Side-chain swaps in a nanobody against a bacterial DUF86 protein

The nanobody covers a mostly helical surface of a bacterial DUF86 domain-containing protein, where nonpolar and charged side chains lie beside a stretch of loop. All structures and binding effects here are computed, and none has been tested in the laboratory.

Target sequence: MLAPRDLQYLLDILISAKLALNYVSRSSWSSFVEDVQLQDSVIRRLEVIGEAERRLSERTRVSLSRIPFIMMRNRIIHEYDKIVLEVVWDTVQQDLPTLVESLEKVLPAQEPEEQSYY

Starting nanobody: QLQLVESGGGLVQAGGSLRLSCTASGRPELIGWFRQGPGKEREFVALILVPLGITRYADSVKGRFTISRDNAKNTLYLQMNSLKSEDTAVYYCAAPDDGGAALSDVRYWGKGTRVTVSS

Co-folded model of the target and the binder:
């Protein structure tokens, strides 16, 4: 069973991953390179993911070892103190979809007990 | 400066239902419910991520609680059904600061509303 704080960290990872994918959903590489605001938004999402992954307890990290966590501190987004946009883009395009898929299996959406209107 | 105000708490019998409301003075994108039972630490209950319509729940409340948002905006609801004695707690509406989307970095808390479930 997940510790309560680890549930919050896993949700932070899932939420930020979905946001980053949504932010670039209508973008191409060329439009991404030209849009500093989009770049900053995506980079912020990846930073939240990396910090939340770092804060997971060792017990949770071991029990969820098959989840393809993105350790942003180990992906060289910063090279010589500069952002490497290709790594940012590739992380979102290549790594986040499988991360989201895997986390959804562990953190499935709840079906409502029964739909009622209030 | 985001202000969150909860309402709707009260006394209810086990098996009953109650709806909590949270009114926000701003427009937070990620907002959720937490609770603190007697002698316990505050714990996550439910969240909604407004731009994507995503909701998530703690395992202890899945299938019984539903988080939703008013179409008029700025009002969040927590519908609590099939209530149990272990749901007795002070319930808090909470949000991270502007632009934040992290439950681990909540900055704004309401004053709380008390829910008591009697057997």
């Amino acid at each position: 069973m997940l510790a309560p704080r680890d549930l919050q960290y896993l949700l932070d990872i899932l939420i930020s991953a979905k946001l980053a994918l949504n932010y670039v959903s209508r973008s191409s590489w060329s439009s991404f390179v030209e849009d500093v605001q989009l770049q900053d938004s995506v980079i912020r999402r990846l930073e939240v993911i990396g910090e939340a992954e770092r804060r997971l307890s060792e017990r949770t990290r071991v029990s969820l070892s098959r989840i393809p966590f993105i350790m942003m501190r180990n992906r060289i987004i910063h090279e010589y103190d500069k952002i490497v946009l290709e790594v940012v883009w590739d992380t979102v395009q290549q790594d986040l979809p499988t991360l989201v898929e895997s986390l959804e299996k562990v953190l499935p959406a709840q079906e409502p007990e029964e739909q009622s209107y209030y | 400066q985001l202000q969150l105000v909860e309402s709707g708490g009260g006394l209810v019998q086990a098996g009953g239902s109650l709806r909590l409301s949270c009114t926000a003075s701003g427009r937070p994108e990620l907002i959720g419910w937490f609770r603190q039972g007697p002698g316990k630490e505050r714990e996550f209950v439910a969240l909604i991520l407004v731009p994507l319509g995503i909701t998530r729940y703690a395992d202890s409340v899945k299938g019984r609680f539903t988080i939703s948002r008013d179409n008029a905006k700025n009002t969040l609801y927590l519908q609590m059904n099939s209530l149990k004695s272990e749901d007795t707690a002070v319930y808090y509406c909470a949000a991270p600061d502007d632009g934040g989307a992290a439950l681990s970095d909540v900055r704004y808390w309401g004053k709380g509303t008390r829910v008591t479930v009697s057997s």

Numbering runs sequentially along each chain, without an antibody scheme. Each candidate carries one or more swaps in the binder and is compared with the parent, the best design so far.

What does I54D do to the starting design?

Prediction: Computed binding goes up, and this candidate becomes the parent. Isoleucine merely rests against target K18, whereas aspartate forms a salt bridge with it. That pairing probably outweighs the nearby negative charge of target E104.

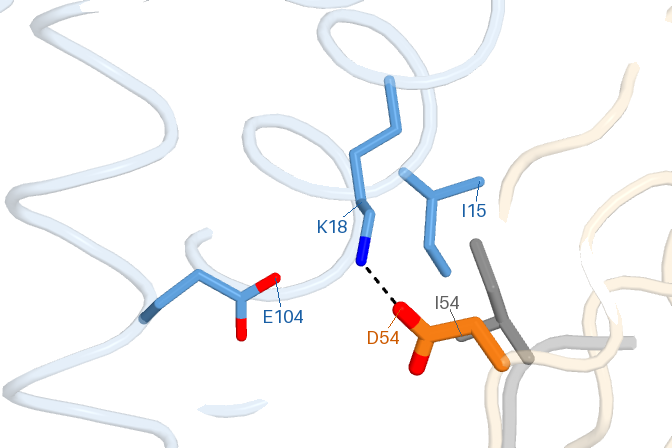
I54D beside target I15, K18 and E104, with the old side chain gray, the new one orange and target residues blue. Each close-up shows one of several predicted models, with close polar atoms joined by dashes; the discussion ignores those that don't recur across predictions.

How does E29N+R56S fare?

Prediction: It is predicted to bind worse. Binder position 29 loses its hydrogen bond to target Y23. Serine at 56 still touches target L11 but gives up arginine's links to A109, E104 and the L107 backbone. Either loss could matter.

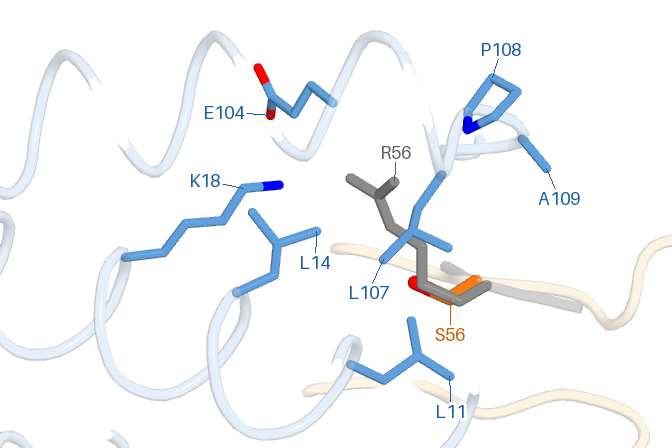
R56S with target L11, K18, E104, L107 and A109.

What follows from L49D?

Prediction: A large predicted loss. Leucine lies against target I15 and L19, and with aspartate the binder cannot be placed reliably. Burying a charge against these nonpolar side chains is probably costly.

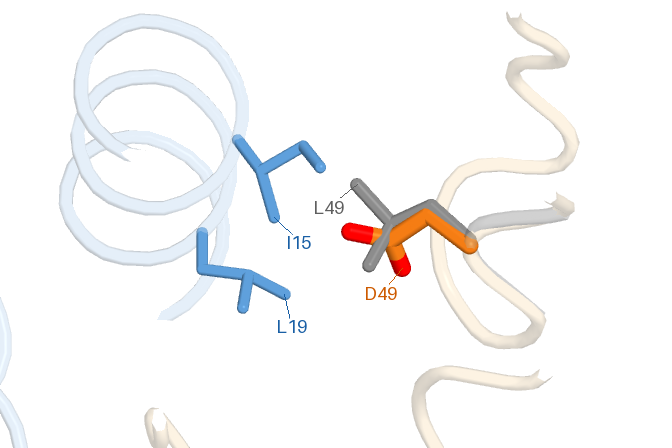
L49D laid onto the parent's pose, near target I15 and L19.

What about L47F+L52I?

Prediction: The predicted effect is negative. Both positions keep their target partners, I15 for 47 and K18 and N22 for 52. However, the binder settles differently, and its F44 leaves target L7 and L11. The new shapes may fit less well despite remaining nonpolar.

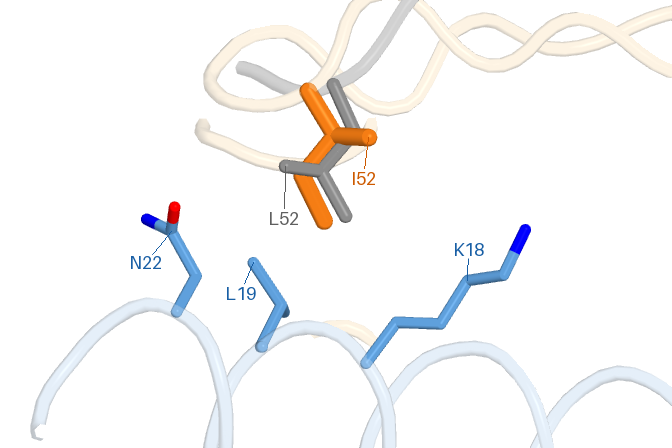
L52I beside target K18, L19 and N22.

How does the complex respond to L103Q?

Prediction: The swap is predicted to destabilize it greatly. Leucine sits against target Q8 and L11 while its backbone hydrogen-bonds to D12. No dependable arrangement emerges with polar glutamine, suggesting that this spot needs a nonpolar side chain.

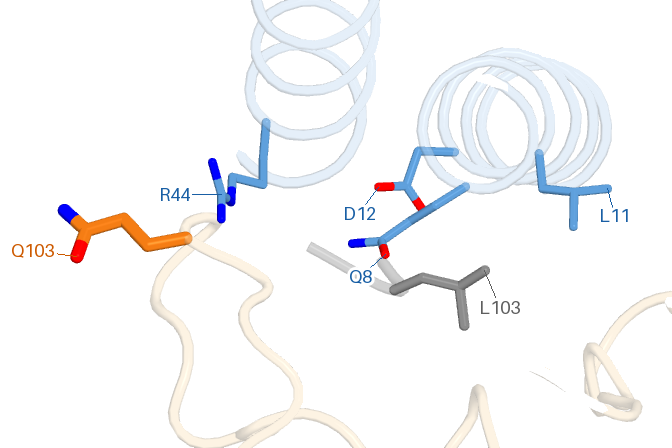
L103Q superimposed on the parent's pose, with target Q8, L11, D12 and R44.

What happens with G100L?

Prediction: Computed binding goes down. The backbone hydrogen bond to target R45 survives, but leucine adds no lasting contact, and binder F44 loses touch with target L7. The added side chain seems to earn nothing in return.

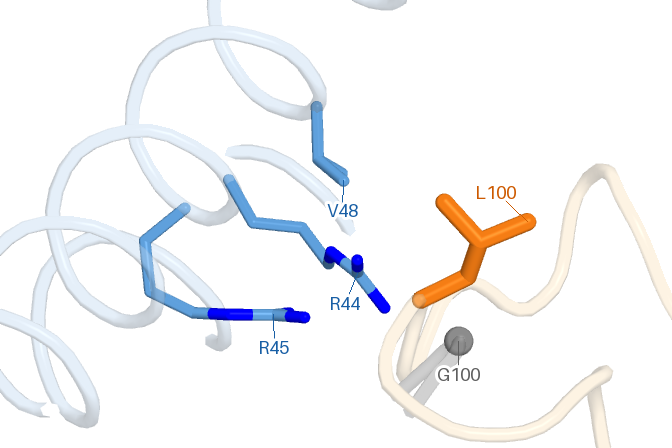
G100L near target R44, R45 and V48.

Where does L52N+G99D stand?

Prediction: It is predicted to bind far worse. Asparagine at 52 loses leucine's contacts with target K18 and N22, while the backbone hydrogen bond from binder position 99 moves from target R45 to R44. The two effects cannot be separated here.

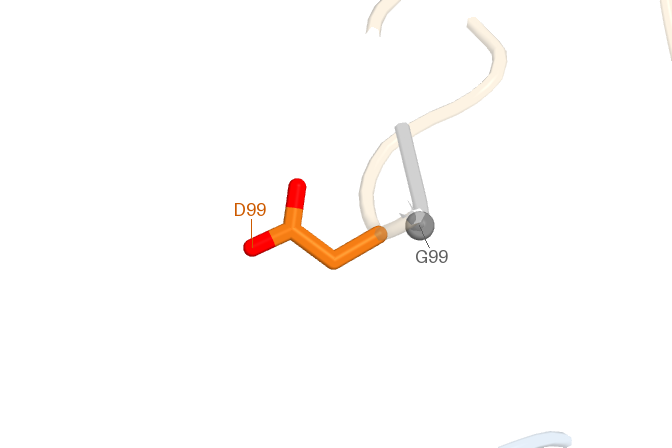
G99D, with no target residue close enough to draw.

And L52H by itself?

Prediction: Computed binding falls steeply. With histidine replacing the leucine that meets target K18 and N22, the binder's placement becomes uncertain. A polar ring may be a poor substitute for leucine along the hydrocarbon stem of the lysine.

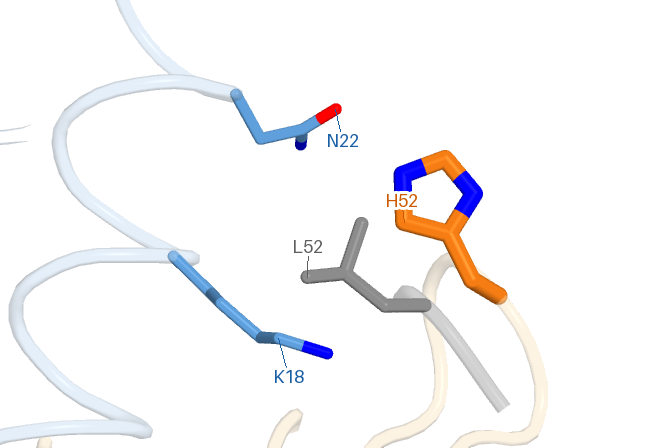
L52H with target K18 and N22.

What is the effect of R56Y+A101L?

Prediction: A predicted gain, and both swaps enter the parent. Tyrosine gives up arginine's bonds to target E104 and L107, but adds contact with L14 and I15 and replaces a like-charge encounter with K18 by a hydrogen bond. Binder A101 only grazed the target, and leucine there finds no consistent partner. Although the visible changes center on tyrosine, neither swap is tested alone.

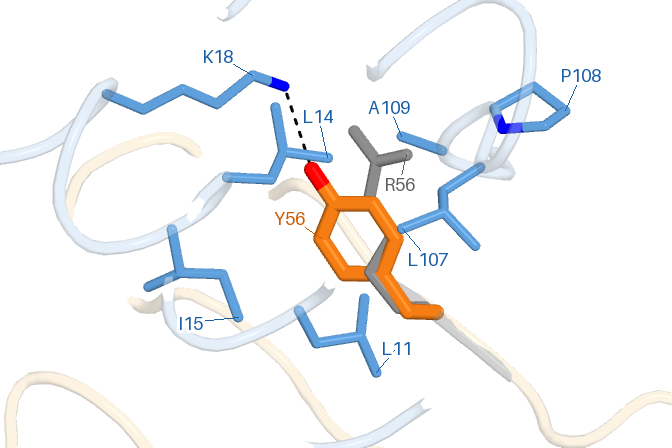
R56Y among target L11, L14, I15, K18 and A109.

How does G100W compare with this parent?

Prediction: It is predicted to bind better and is carried forward. Where glycine hardly reached the target, tryptophan spreads across its R44, E47, V48 and E51, with a backbone hydrogen bond to R45. The binder repositions, bringing its L101 against target R45 and parting its E29 from target Y23. The broad ring apparently covers a surface that leucine at 100 could not use.

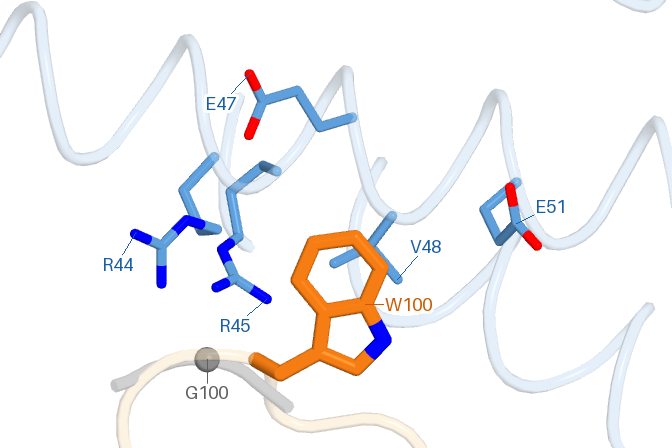
G100W with target R44, R45, E47, V48 and E51.

What comes of I48S+Y56W?

Prediction: The pair is predicted to destabilize the complex. Tryptophan keeps much of tyrosine's packing but hydrogen-bonds to the target's L107 backbone instead of K18. Binder position 48 engages the target in neither form, so any cost of serine may lie within the nanobody's fold. The contacts do not settle the cause.

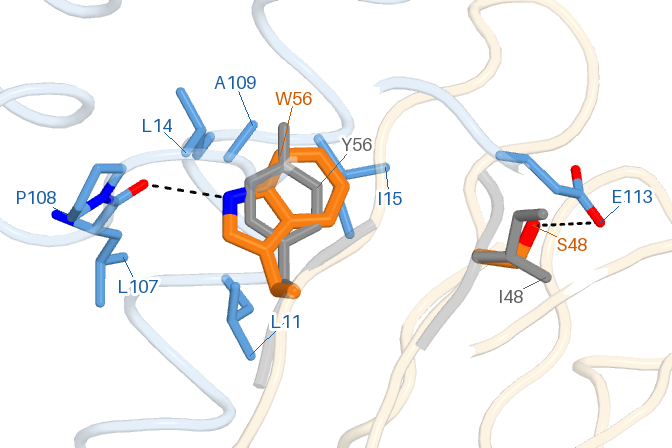
Y56W and I48S, with target L11, L14, I15, L107 and A109.

What does L49F+D54L change?

Prediction: The predicted effect is strongly negative. Phenylalanine at 49 retains contact with target I15 and L19, while leucine at 54 touches target K18 without the salt bridge. Losing that charge pair fits the I54D result, though the bulkier ring may contribute.

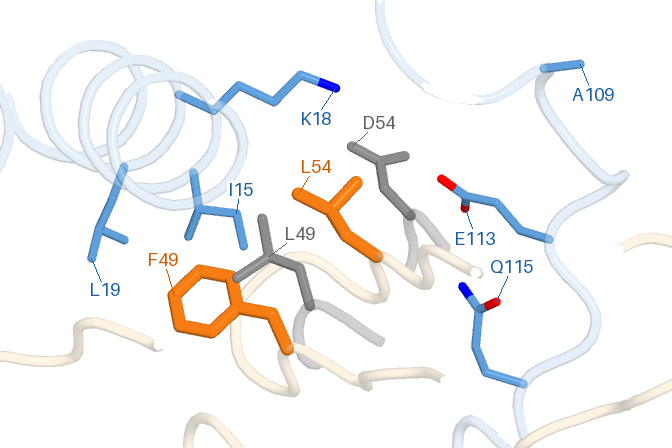
L49F and D54L near target I15, K18, L19 and A109.

How about G53F+L101E?

Prediction: Computed binding drops sharply. Phenylalanine reaches target Y118, and glutamate exchanges leucine's contact with target R45 for a salt bridge to R44. Meanwhile, binder G99 loses its hydrogen bond to target R45, and binder W100 separates from target E47. The new contacts seem not to repay the disturbance.

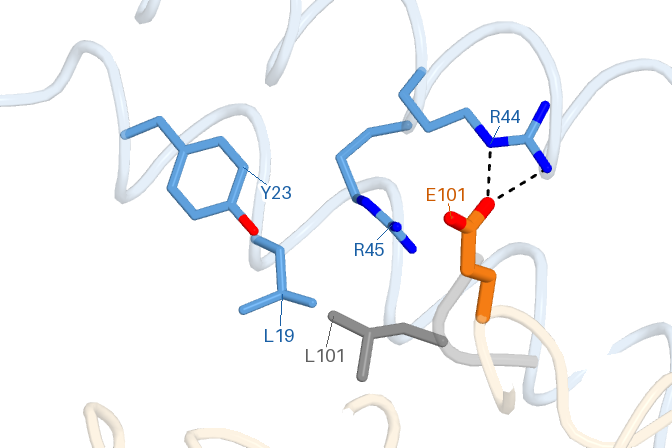
L101E with target L19, Y23, R44 and R45.

Where does G53N+Y56R land?

Prediction: The predicted effect is positive, making this the parent. Arginine gives up tyrosine's contacts with target L14 and I15 and its bond to K18, but regains the E104 salt bridge and L107 backbone hydrogen bond. Asparagine at 53, much like glycine, has no lasting partner. Since exchanges in both directions at 56 accompany predicted gains, each with a second swap, arginine and tyrosine cannot be ranked.

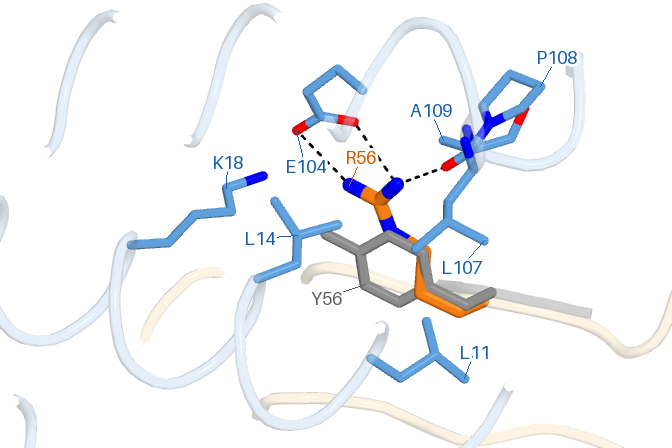
Y56R among target L11, K18, E104, L107 and A109.

What does L52A do?

Prediction: It brings a large predicted loss. Alanine no longer holds the contacts with target K18 and N22. Being nonpolar is apparently insufficient here without leucine's reach.

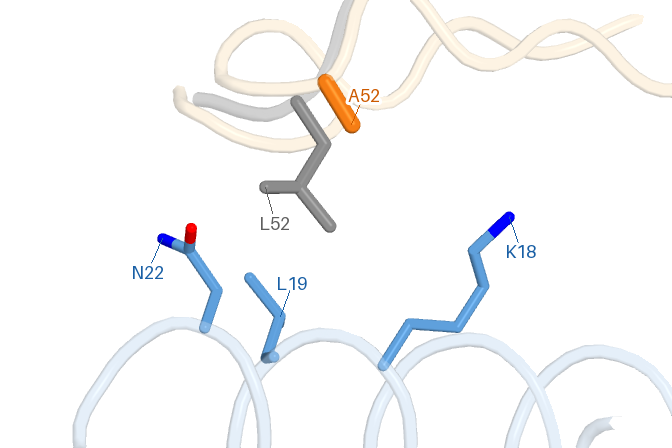
L52A beside target K18, L19 and N22.

How does T55M fare?

Prediction: Computed binding is essentially unchanged, and the parent keeps threonine. Both side chains only brush the target loop around A109, which probably explains the indifference.

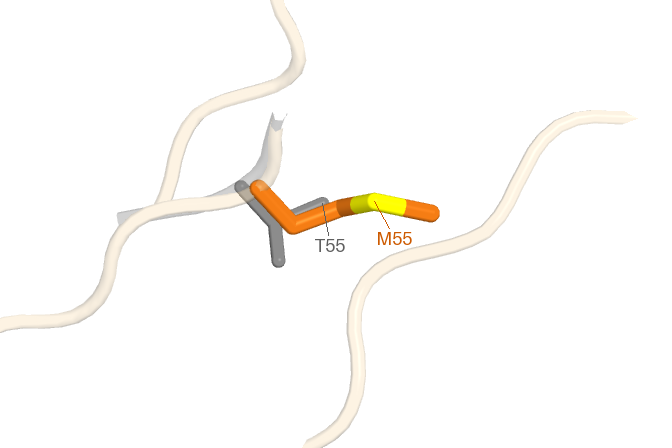
T55M, with no target residue near enough to show.

What happens with L101D+L103H?

Prediction: This candidate is predicted to bind much worse. The leucines at 101 and 103 meet target R45 and L11, respectively, and without them the model finds no trustworthy placement. The result echoes L103Q, although aspartate may share responsibility.

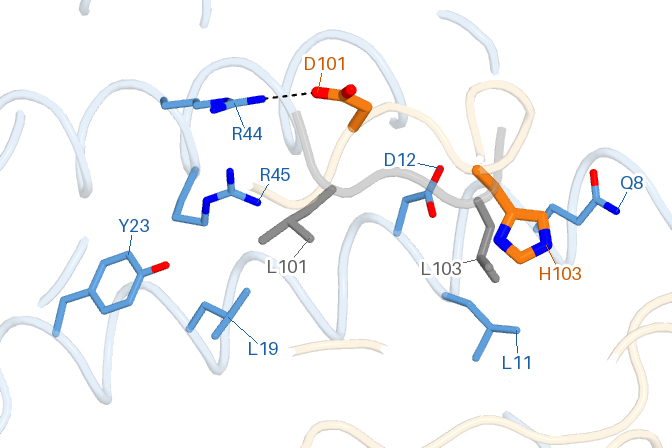
L103H and L101D with target Q8, L11, D12, R44 and R45.

What follows from L30Y+S104R?

Prediction: Computed binding goes down by a wide margin. Tyrosine keeps leucine's contact with target I15 and adds L19. Arginine loses both the side-chain and backbone hydrogen bonds that serine made to target D12, and brings its positive charge near target R55. The binder also moves, breaking the bond from its R56 to target L107. The lost D12 bonds are a plausible cause, though not an isolated one.

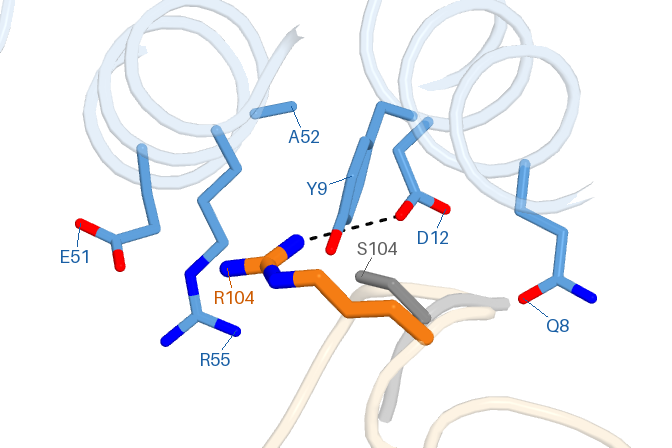
S104R near target Y9, D12, E51 and R55.

The best design overall carries G53N+I54D+G100W+A101L. It has a confidently modeled interface and is predicted to bind far better than the start.

Final nanobody: QLQLVESGGGLVQAGGSLRLSCTASGRPELIGWFRQGPGKEREFVALILVPLNDTRYADSVKGRFTISRDNAKNTLYLQMNSLKSEDTAVYYCAAPDDGWLALSDVRYWGKGTRVTVSS

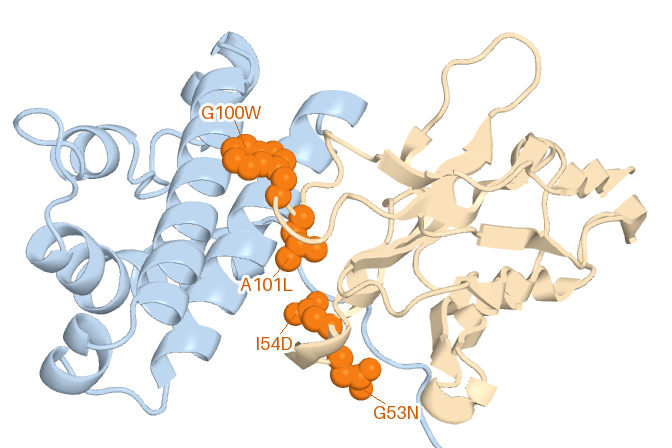
The whole final complex, target pale blue and binder pale orange, with side chains that differ from the start as orange spheres.

What does this target want from a binder?

The predictions favor nonpolar cover along the target helix running through L7, L11, I15 and L19, supplied by binder F44, L47, L49 and L103, with binder L52 reaching target K18 and N22. Around that strip they favor matched polar partners: aspartate at 54 for target K18, and probably serine at 104 for target D12. Binder position 56 accommodates arginine, which bonds to target E104 and the adjoining loop, or tyrosine, which covers more of the helix. At 100, they favor tryptophan's broad ring against the target helix bearing R44 and V48, whereas leucine does worse than glycine.

The predictions argue against a negative charge at binder position 49, polar side chains at 103, and short or polar ones at 52. Less certainly, because the evidence comes from paired swaps, they also disfavor acidic residues at 99 and 101 and arginine at 104.